# Side-chain swaps in a nanobody against a DjlA domain protein

The target was a bacterial co-chaperone DjlA N-terminal domain-containing protein: MGIKTKTIAPFIAAAATAQGAYDEIAQECVADLAEELELNDLQKEVEAAFKKIEKLSDDDFDAYLEEAAKAVKAGEKEATLLISLQVLASDGVITADEMENYFAFAELLGIDDEKASELFDDFVEEADDLEIEA

The starting binder was a 122-residue nanobody: EVQLVESGGGVVQPGRSLRLSCAASGFFIKHWGMHWVRQAPGKGLEWIGNIDSLGNTNYNPSLKSLVTISRDDSTNTLYLQMNSLRAEDTAIYYCARARGFRRYYDGKFAYWGKGTLVTVSS

A model of the two together, with the target as the first chain:
Amino acid sequence: MGIKTKTIAPFIAAAATAQGAYDEIAQECVADLAEELELNDLQKEVEAAFKKIEKLSDDDFDAYLEEAAKAVKAGEKEATLLISLQVLASDGVITADEMENYFAFAELLGIDDEKASELFDDFVEEADDLEIEA
Amino acid sequence: EVQLVESGGGVVQPGRSLRLSCAASGFFIKHWGMHWVRQAPGKGLEWIGNIDSLGNTNYNPSLKSLVTISRDDSTNTLYLQMNSLRAEDTAIYYCARARGFRRYYDGKFAYWGKGTLVTVSS
Repeated sequence: MGIKTKTIAPFIAAAATAQGAYDEIAQECVADLAEELELNDLQKEVEAAFKKIEKLSDDDFDAYLEEAAKAVKAGEKEATLLISLQVLASDGVITADEMENYFAFAELLGIDDEKASELFDDFVEEADDLEIEA
Repeated sequence: EVQLVESGGGVVQPGRSLRLSCAASGFFIKHWGMHWVRQAPGKGLEWIGNIDSLGNTNYNPSLKSLVTISRDDSTNTLYLQMNSLRAEDTAIYYCARARGFRRYYDGKFAYWGKGTLVTVSS
């Protein structure tokens, strides 16, 4: 896996913030991702990114994510987006805010809306217990 | 390129209804929060309401009984239905797209239309 922890940690932390907070459910999701992706420092880097995000104004948060998106290599953009979606869905529910965050992440990463929609639909179709809250 | 183009404004008599349209291109409106905002002459921006990506609507409490927001995903068009128009509803009406991480919008939308003027006059 060519994905670097410092590159994806901002997106994971932002996704956890949108889902509610960096709580036990989000932390377990990140631990599972760290094991699956063999990224030993992921939990530490995500926690650091989350604490930084908590202190940012809205404009500084936007700039932070824009810079993080520039660091993602072309071949890693879809994987980064899907990792973010796993975190957004970690409590078993996708809200309207989380869906909108997902498409905002896709736009920052330069993934067109049609492709992002296909990835989203595939993720939801494969999930057994995932609810989209109307 | 993301674009929003409002239409349907004009001069209407008090008590009448009017439907405004916002044609979107460069993105699918069903994936985003979409908002209507207006600016009366000499006033600041006033949020009217939104429709989120799941189709839920929220309205400014002072306007709730007078307006309805809807969308047509197949034509990528957002609508604002306004009823029982009053002189104080005279304003430039804008549609705007949310940026994802903001819960409310008070002039910090990522994309705006050029606006459409509604004049309510007897």

The site was largely helical. Acidic target residues, including D59, D62, E100, E107 and D113, accompanied a hydrophobic patch formed by target F61, L65, A104 and F105.

Numbering runs sequentially along each chain, without an antibody scheme, and residues belong to the binder unless marked as the target's. All structures and binding effects were computed predictions, so experiments might show something different.

## H31→N and S53→A

In CDR1, H31 touched target F103 and hydrogen-bonded to target D113 and S117. In CDR2, S53 touched target M99 and hydrogen-bonded to target A96 and E100. Together, the swaps raised predicted affinity and were kept.

N31 preserved histidine's contacts. A53 lost the hydroxyl's bonds but kept a backbone bond to target E100. W32 gained a hydrogen bond to target D113, which may have helped.

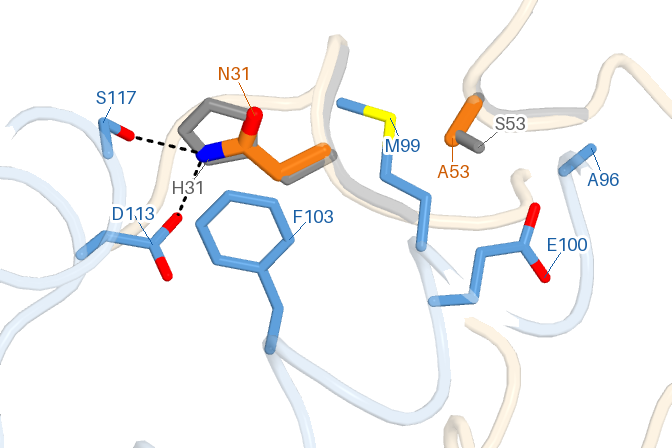
H31→N and S53→A near target E100, F103 and D113, with old side chains gray, new ones orange and target residues blue. In every panel, a dashed line is a polar contact in that particular model; some don't hold up in repeat predictions, and the text doesn't count them.

## F101→L and R103→K

In CDR3, F101 lay against the hydrophobic patch and target L108, while R103 grazed target T17. The computed effect on binding was favorable, and both swaps carried forward.

L101 touched target D62, A104, F105 and L108, K103 reached target D97, and G100 gained backbone hydrogen bonding to target N101. The smaller side chains may have let the loop settle closer.

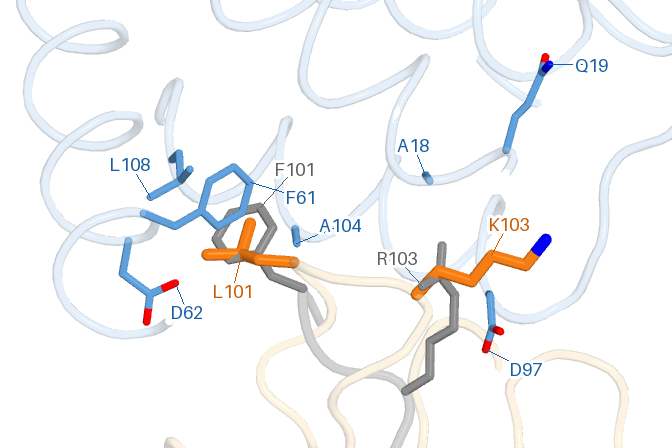
F101→L and R103→K with target F61, D62, D97, A104 and L108.

## R97→K and G100→V

In CDR3, R97 formed a salt bridge with target E107, and G100's backbone bonded to target N101. The best design so far remained the better predicted binder by far.

K97 kept the bridge, but V100 made no stable contact. Glycine allows backbone shapes that branched valine resists, which could explain the loss.

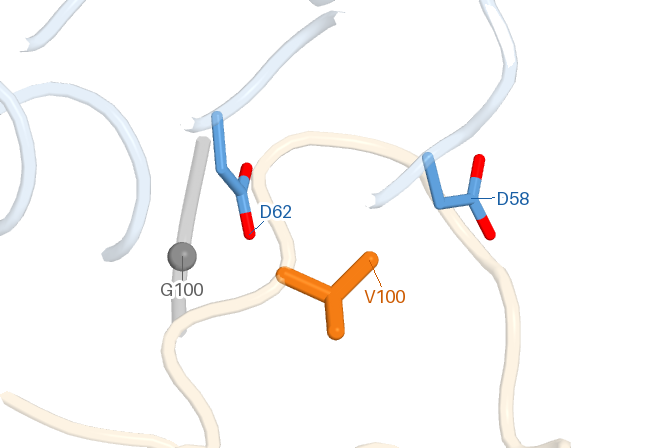
G100→V near target D58 and D62, with the old binder overlaid on the new pose.

## Y105→S and G107→L

In CDR3, Y105 rested against target D58, and G107 had no lasting contact. For this mutant, predicted affinity improved, and both swaps stayed.

Neither new side chain engaged the target much. However, L101 gained contact with target L65 and a backbone bond to target N101, and K103 formed a salt bridge with target D97. The benefit was probably indirect, through loop shape.

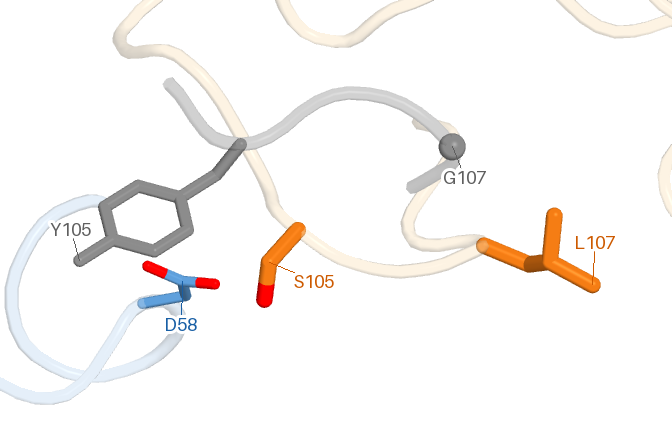
Y105→S and G107→L with target D58.

## G100→R and L101→H

G100 bonded to target N101, and L101 covered the hydrophobic patch. Modelled target engagement fell far below that of the best design so far.

R100 paired with target D62 and took over part of the patch, while H101 had no stable contact and K103 lost target D97. The new salt bridge apparently could not replace leucine's packing.

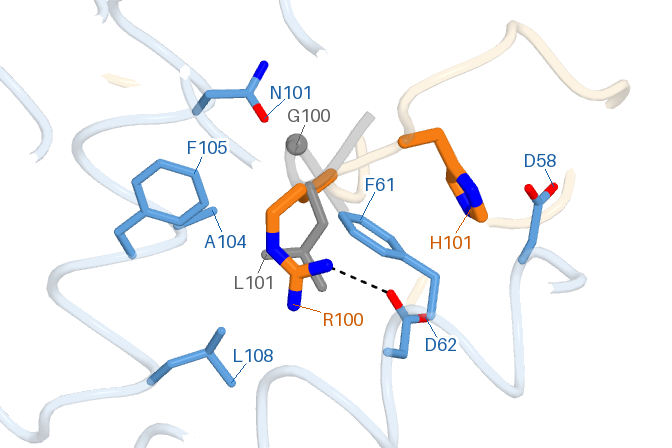
G100→R and L101→H near target D62, N101 and F105, with the old binder overlaid on the new pose.

## K103→P and Y104→S

K103 paired with target D97, while Y104 touched target D58 and hydrogen-bonded to target D62. These swaps left predicted affinity about unchanged and were not adopted.

Both new residues only brushed target D58, and G100 gained backbone bonding to target N101. The lost contacts seemed dispensable or compensated.

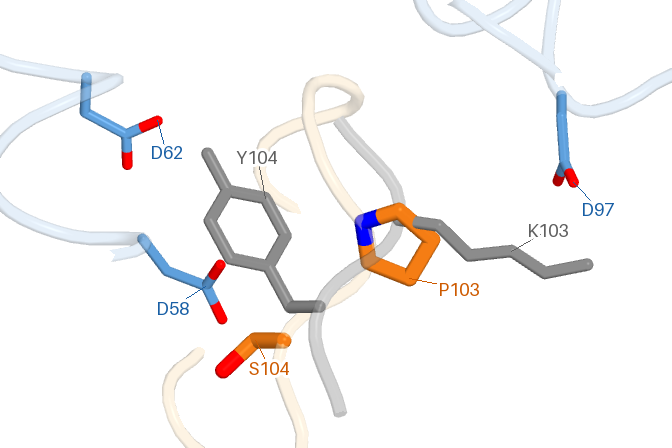
K103→P and Y104→S with target D58, D62 and D97.

## D52→N and R102→N

D52 in CDR2 touched target A96. R102 in CDR3 paired with target D58, touched target F61 and bonded to the backbone of target I53. The computed effect was roughly neutral, and neither swap was kept.

N52 retained its contact. N102 shifted to target A18, D97 and N101, where new hydrogen bonds perhaps offset the lost bridge.

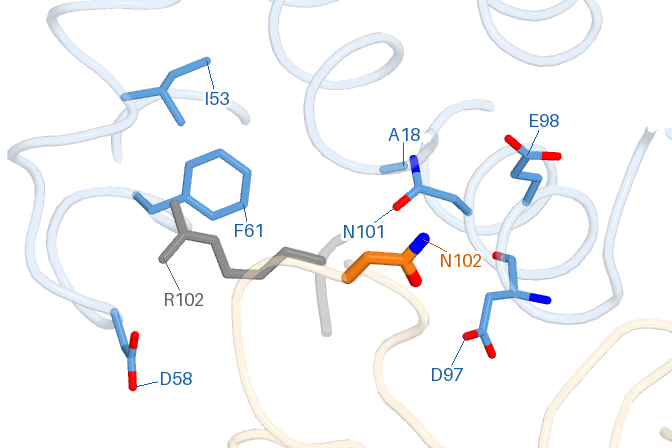
R102→N with target A18, D58, D97 and N101.

## N31→Y and L101→Y

N31 touched target F103 and hydrogen-bonded to target S117, while L101 occupied the patch. The best design so far was predicted to remain the stronger binder.

Y31 spread across more surface but lost the hydrogen bond. Y101 still covered the patch but lost its backbone bond to target N101. Extra bulk apparently did not repay those losses.

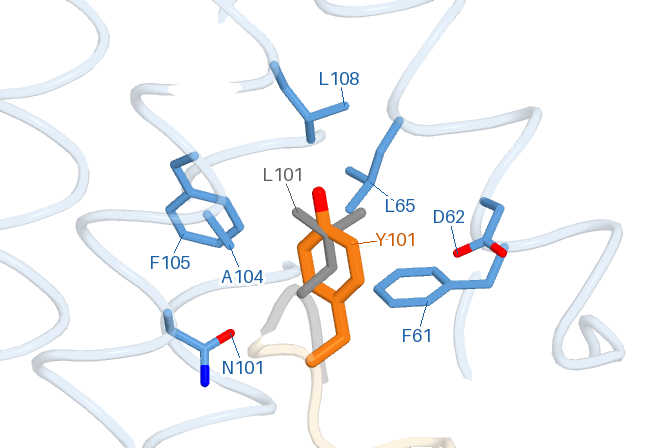
L101→Y with target F61, L65, N101 and F105.

## R102→Y and Y104→T

R102 formed a salt bridge with target D58, and Y104 touched target D58 and D62. For this mutant, predicted affinity declined.

Y102 moved to target D97 and E100, and T104 scarcely reached the target. G100 and L101 lost their bonds to target N101, but so had the neutral N102 mutant, leaving the cause unclear.

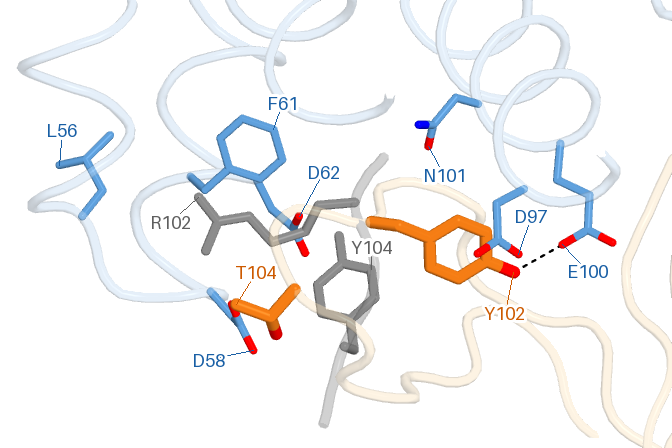
R102→Y and Y104→T with target D58, D62, D97 and E100.

## R99→K and R102→L

In CDR3, R99 formed salt bridges with target D59 and D62, and R102 with target D58. Modelled engagement was reduced relative to the best design so far.

K99 held only target D62, and L102 shifted toward target A18, D97 and N101. Arginine's broad charged group may span neighboring acids better than lysine's tip, though neither swap was tested alone.

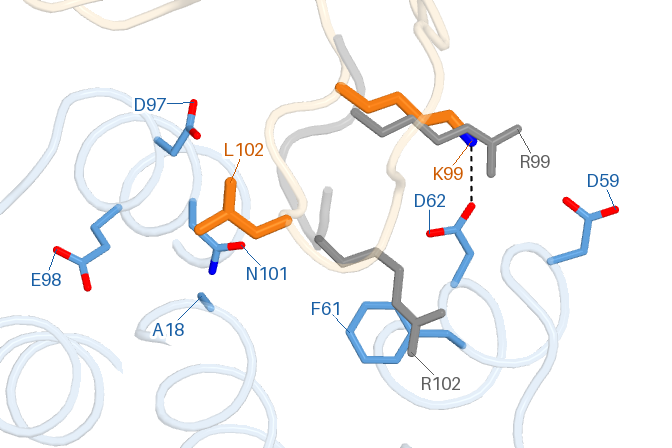
R99→K and R102→L with target D59, D62, D97 and N101.

## L54→T and R102→F

L54 in CDR2 touched target T95, A96 and I132 through A134, while R102 engaged target I53, D58 and F61. The swaps kept predicted affinity roughly level and were set aside.

T54 retained only target A96 and A134, and F102 moved to target T17 and A18. Both positions seemed tolerant, although a new bridge from R99 to target E107 may have compensated.

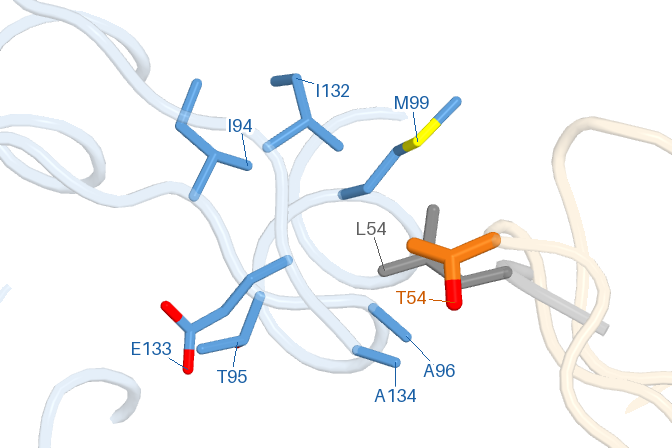
L54→T with target T95, A96, I132 and A134.

## F27→N and G100→L

F27 in CDR1 grazed target D113, and G100 bonded to target N101. The computed effect on binding was strongly unfavorable.

N27 remained peripheral, but neighboring F28 lost target D113 and E114. L100 touched target A104 and gave up the backbone bond. Either loop, or both, may have been distorted.

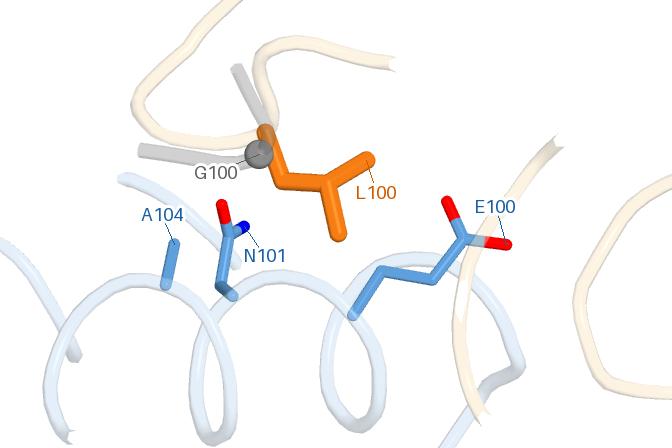
G100→L with target E100, N101 and A104.

## L54→Y and R99→N

L54 lay against target T95, A96 and the target's C-terminus, while R99 bridged target D59 and D62. The best design so far was expected to bind better than this mutant.

Y54 added packing and hydrogen bonds to the backbone of target I94 and T95, but neutral N99 lost the salt bridges. That loss probably outweighed the gains.

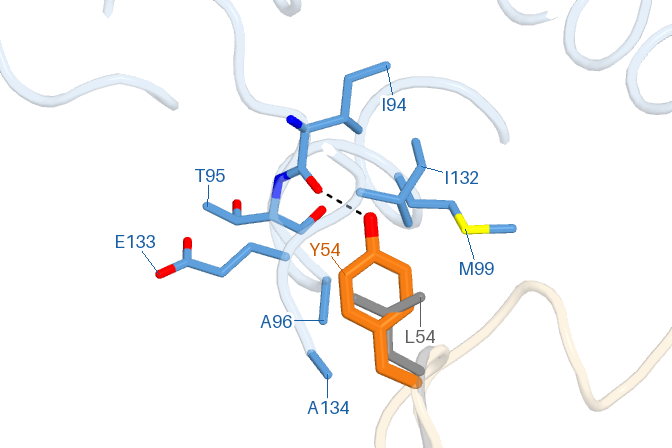
L54→Y with target I94, T95, M99 and I132.

## F28→W and R97→K

F28 in CDR1 touched target D113 and E114, and R97 paired with target E107. For this mutant, computed affinity declined.

Both replacements kept the same contacts, so these did not explain the result. Both mutants containing K97 fared worse, but each carried another swap.

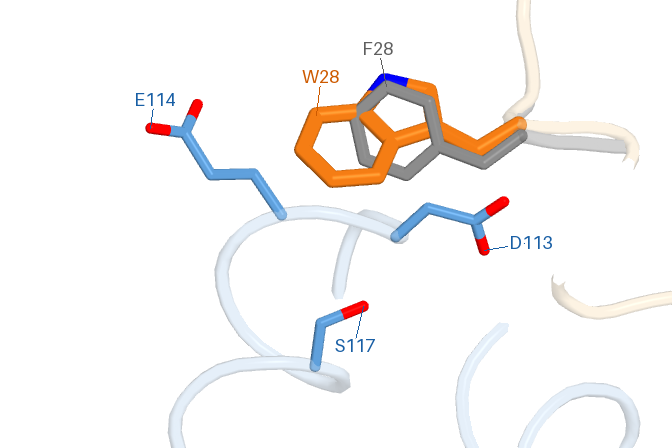
F28→W with target D113, E114 and S117.

## L101→K and Y104→H

L101 covered the patch, and Y104 touched target D58 and D62. Predicted engagement was weaker than for the best design so far.

K101 paired with target D62 but left target A104, F105 and L108, while H104 hydrogen-bonded to target D58. Charge seemed a poor substitute for hydrophobic coverage.

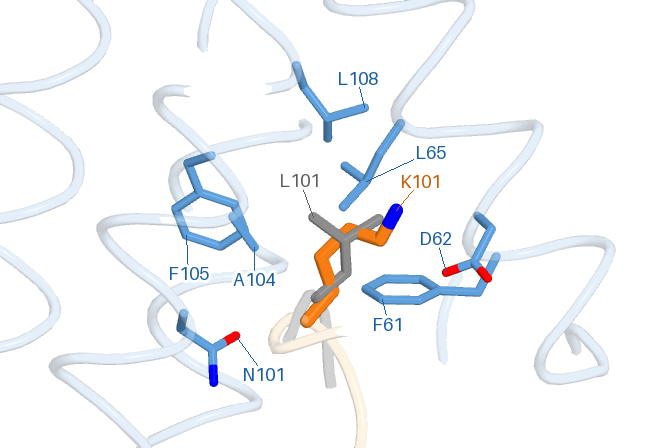
L101→K with target D62, A104, F105 and L108.

## N31→I and R99→Y

N31 hydrogen-bonded to target S117, and R99 paired with target D59 and D62. These swaps lowered predicted affinity sharply.

I31 touched target F103 and D113 without that hydrogen bond. Y99 touched target D62 and bonded to target E66, but could form no salt bridge. Both polar losses plausibly contributed.

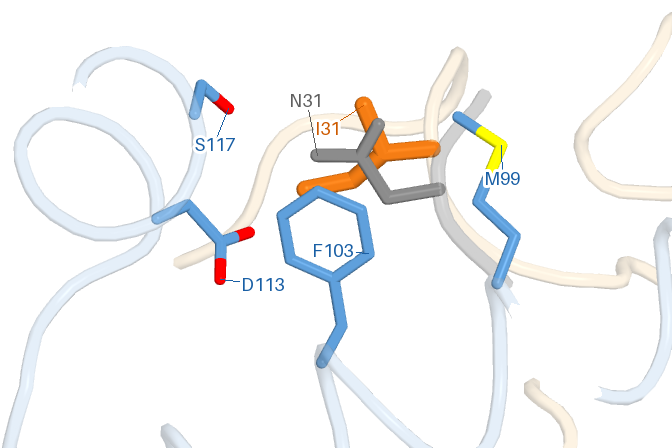
N31→I with target F103, D113 and S117.

## A53→M and R102→L

A53 sat against target M99 and E100, with a backbone bond to the latter, and R102 paired with target D58. Their replacement had a strongly unfavorable computed effect.

M53 lost that bond, L102 made only glancing contacts, and G100 and L101 lost their bonds to target N101. Since other mutants had tolerated losing R102, crowding by methionine was a plausible but unproven cause.

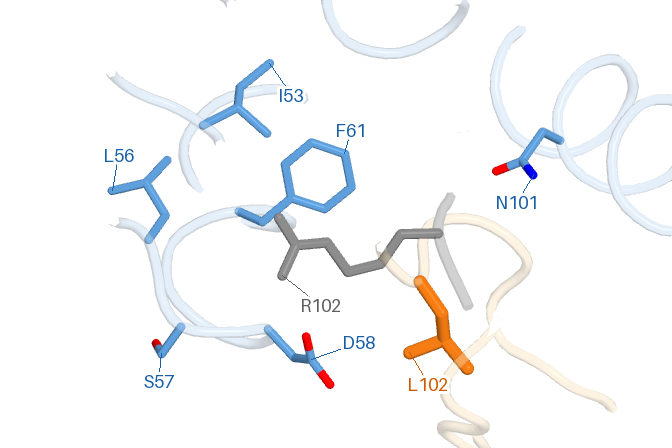
R102→L with target I53, D58, F61 and N101.

## The resulting design and the target's preferences

The best design overall combined H31→N, S53→A, F101→L, R103→K, Y105→S and G107→L, and was predicted to bind far better than the start.

Its sequence was: EVQLVESGGGVVQPGRSLRLSCAASGFFIKNWGMHWVRQAPGKGLEWIGNIDALGNTNYNPSLKSLVTISRDDSTNTLYLQMNSLRAEDTAIYYCARARGLRKYSDLKFAYWGKGTLVTVSS

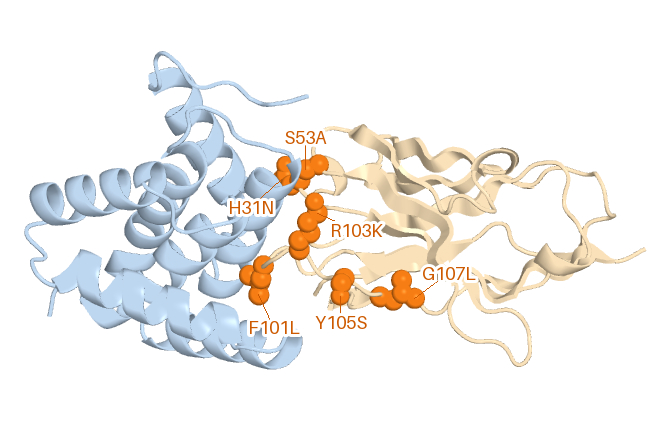
The final complex, with the target pale blue, the binder pale orange and changed side chains as orange spheres.

In this confidently modelled interface, the predictions favored a CDR3 that matched both charge and shape: R97 beside target E107, R99 spanning target D59 and D62, flexible G100 against target N101, and aliphatic L101 on the hydrophobic patch. Elsewhere they favored small, polar N31 near target S117 and compact A53 against target E100, with aromatic F28 and W32 supplying further packing. Positions 52, 54 and 102 through 104 tolerated some changes.

Because swaps came in pairs, these preferences remained inferences. The predictions argued against adding a side chain at 100, replacing arginine at 97 or 99, putting charged or aromatic residues at 101, and adding bulk at 31 or 53.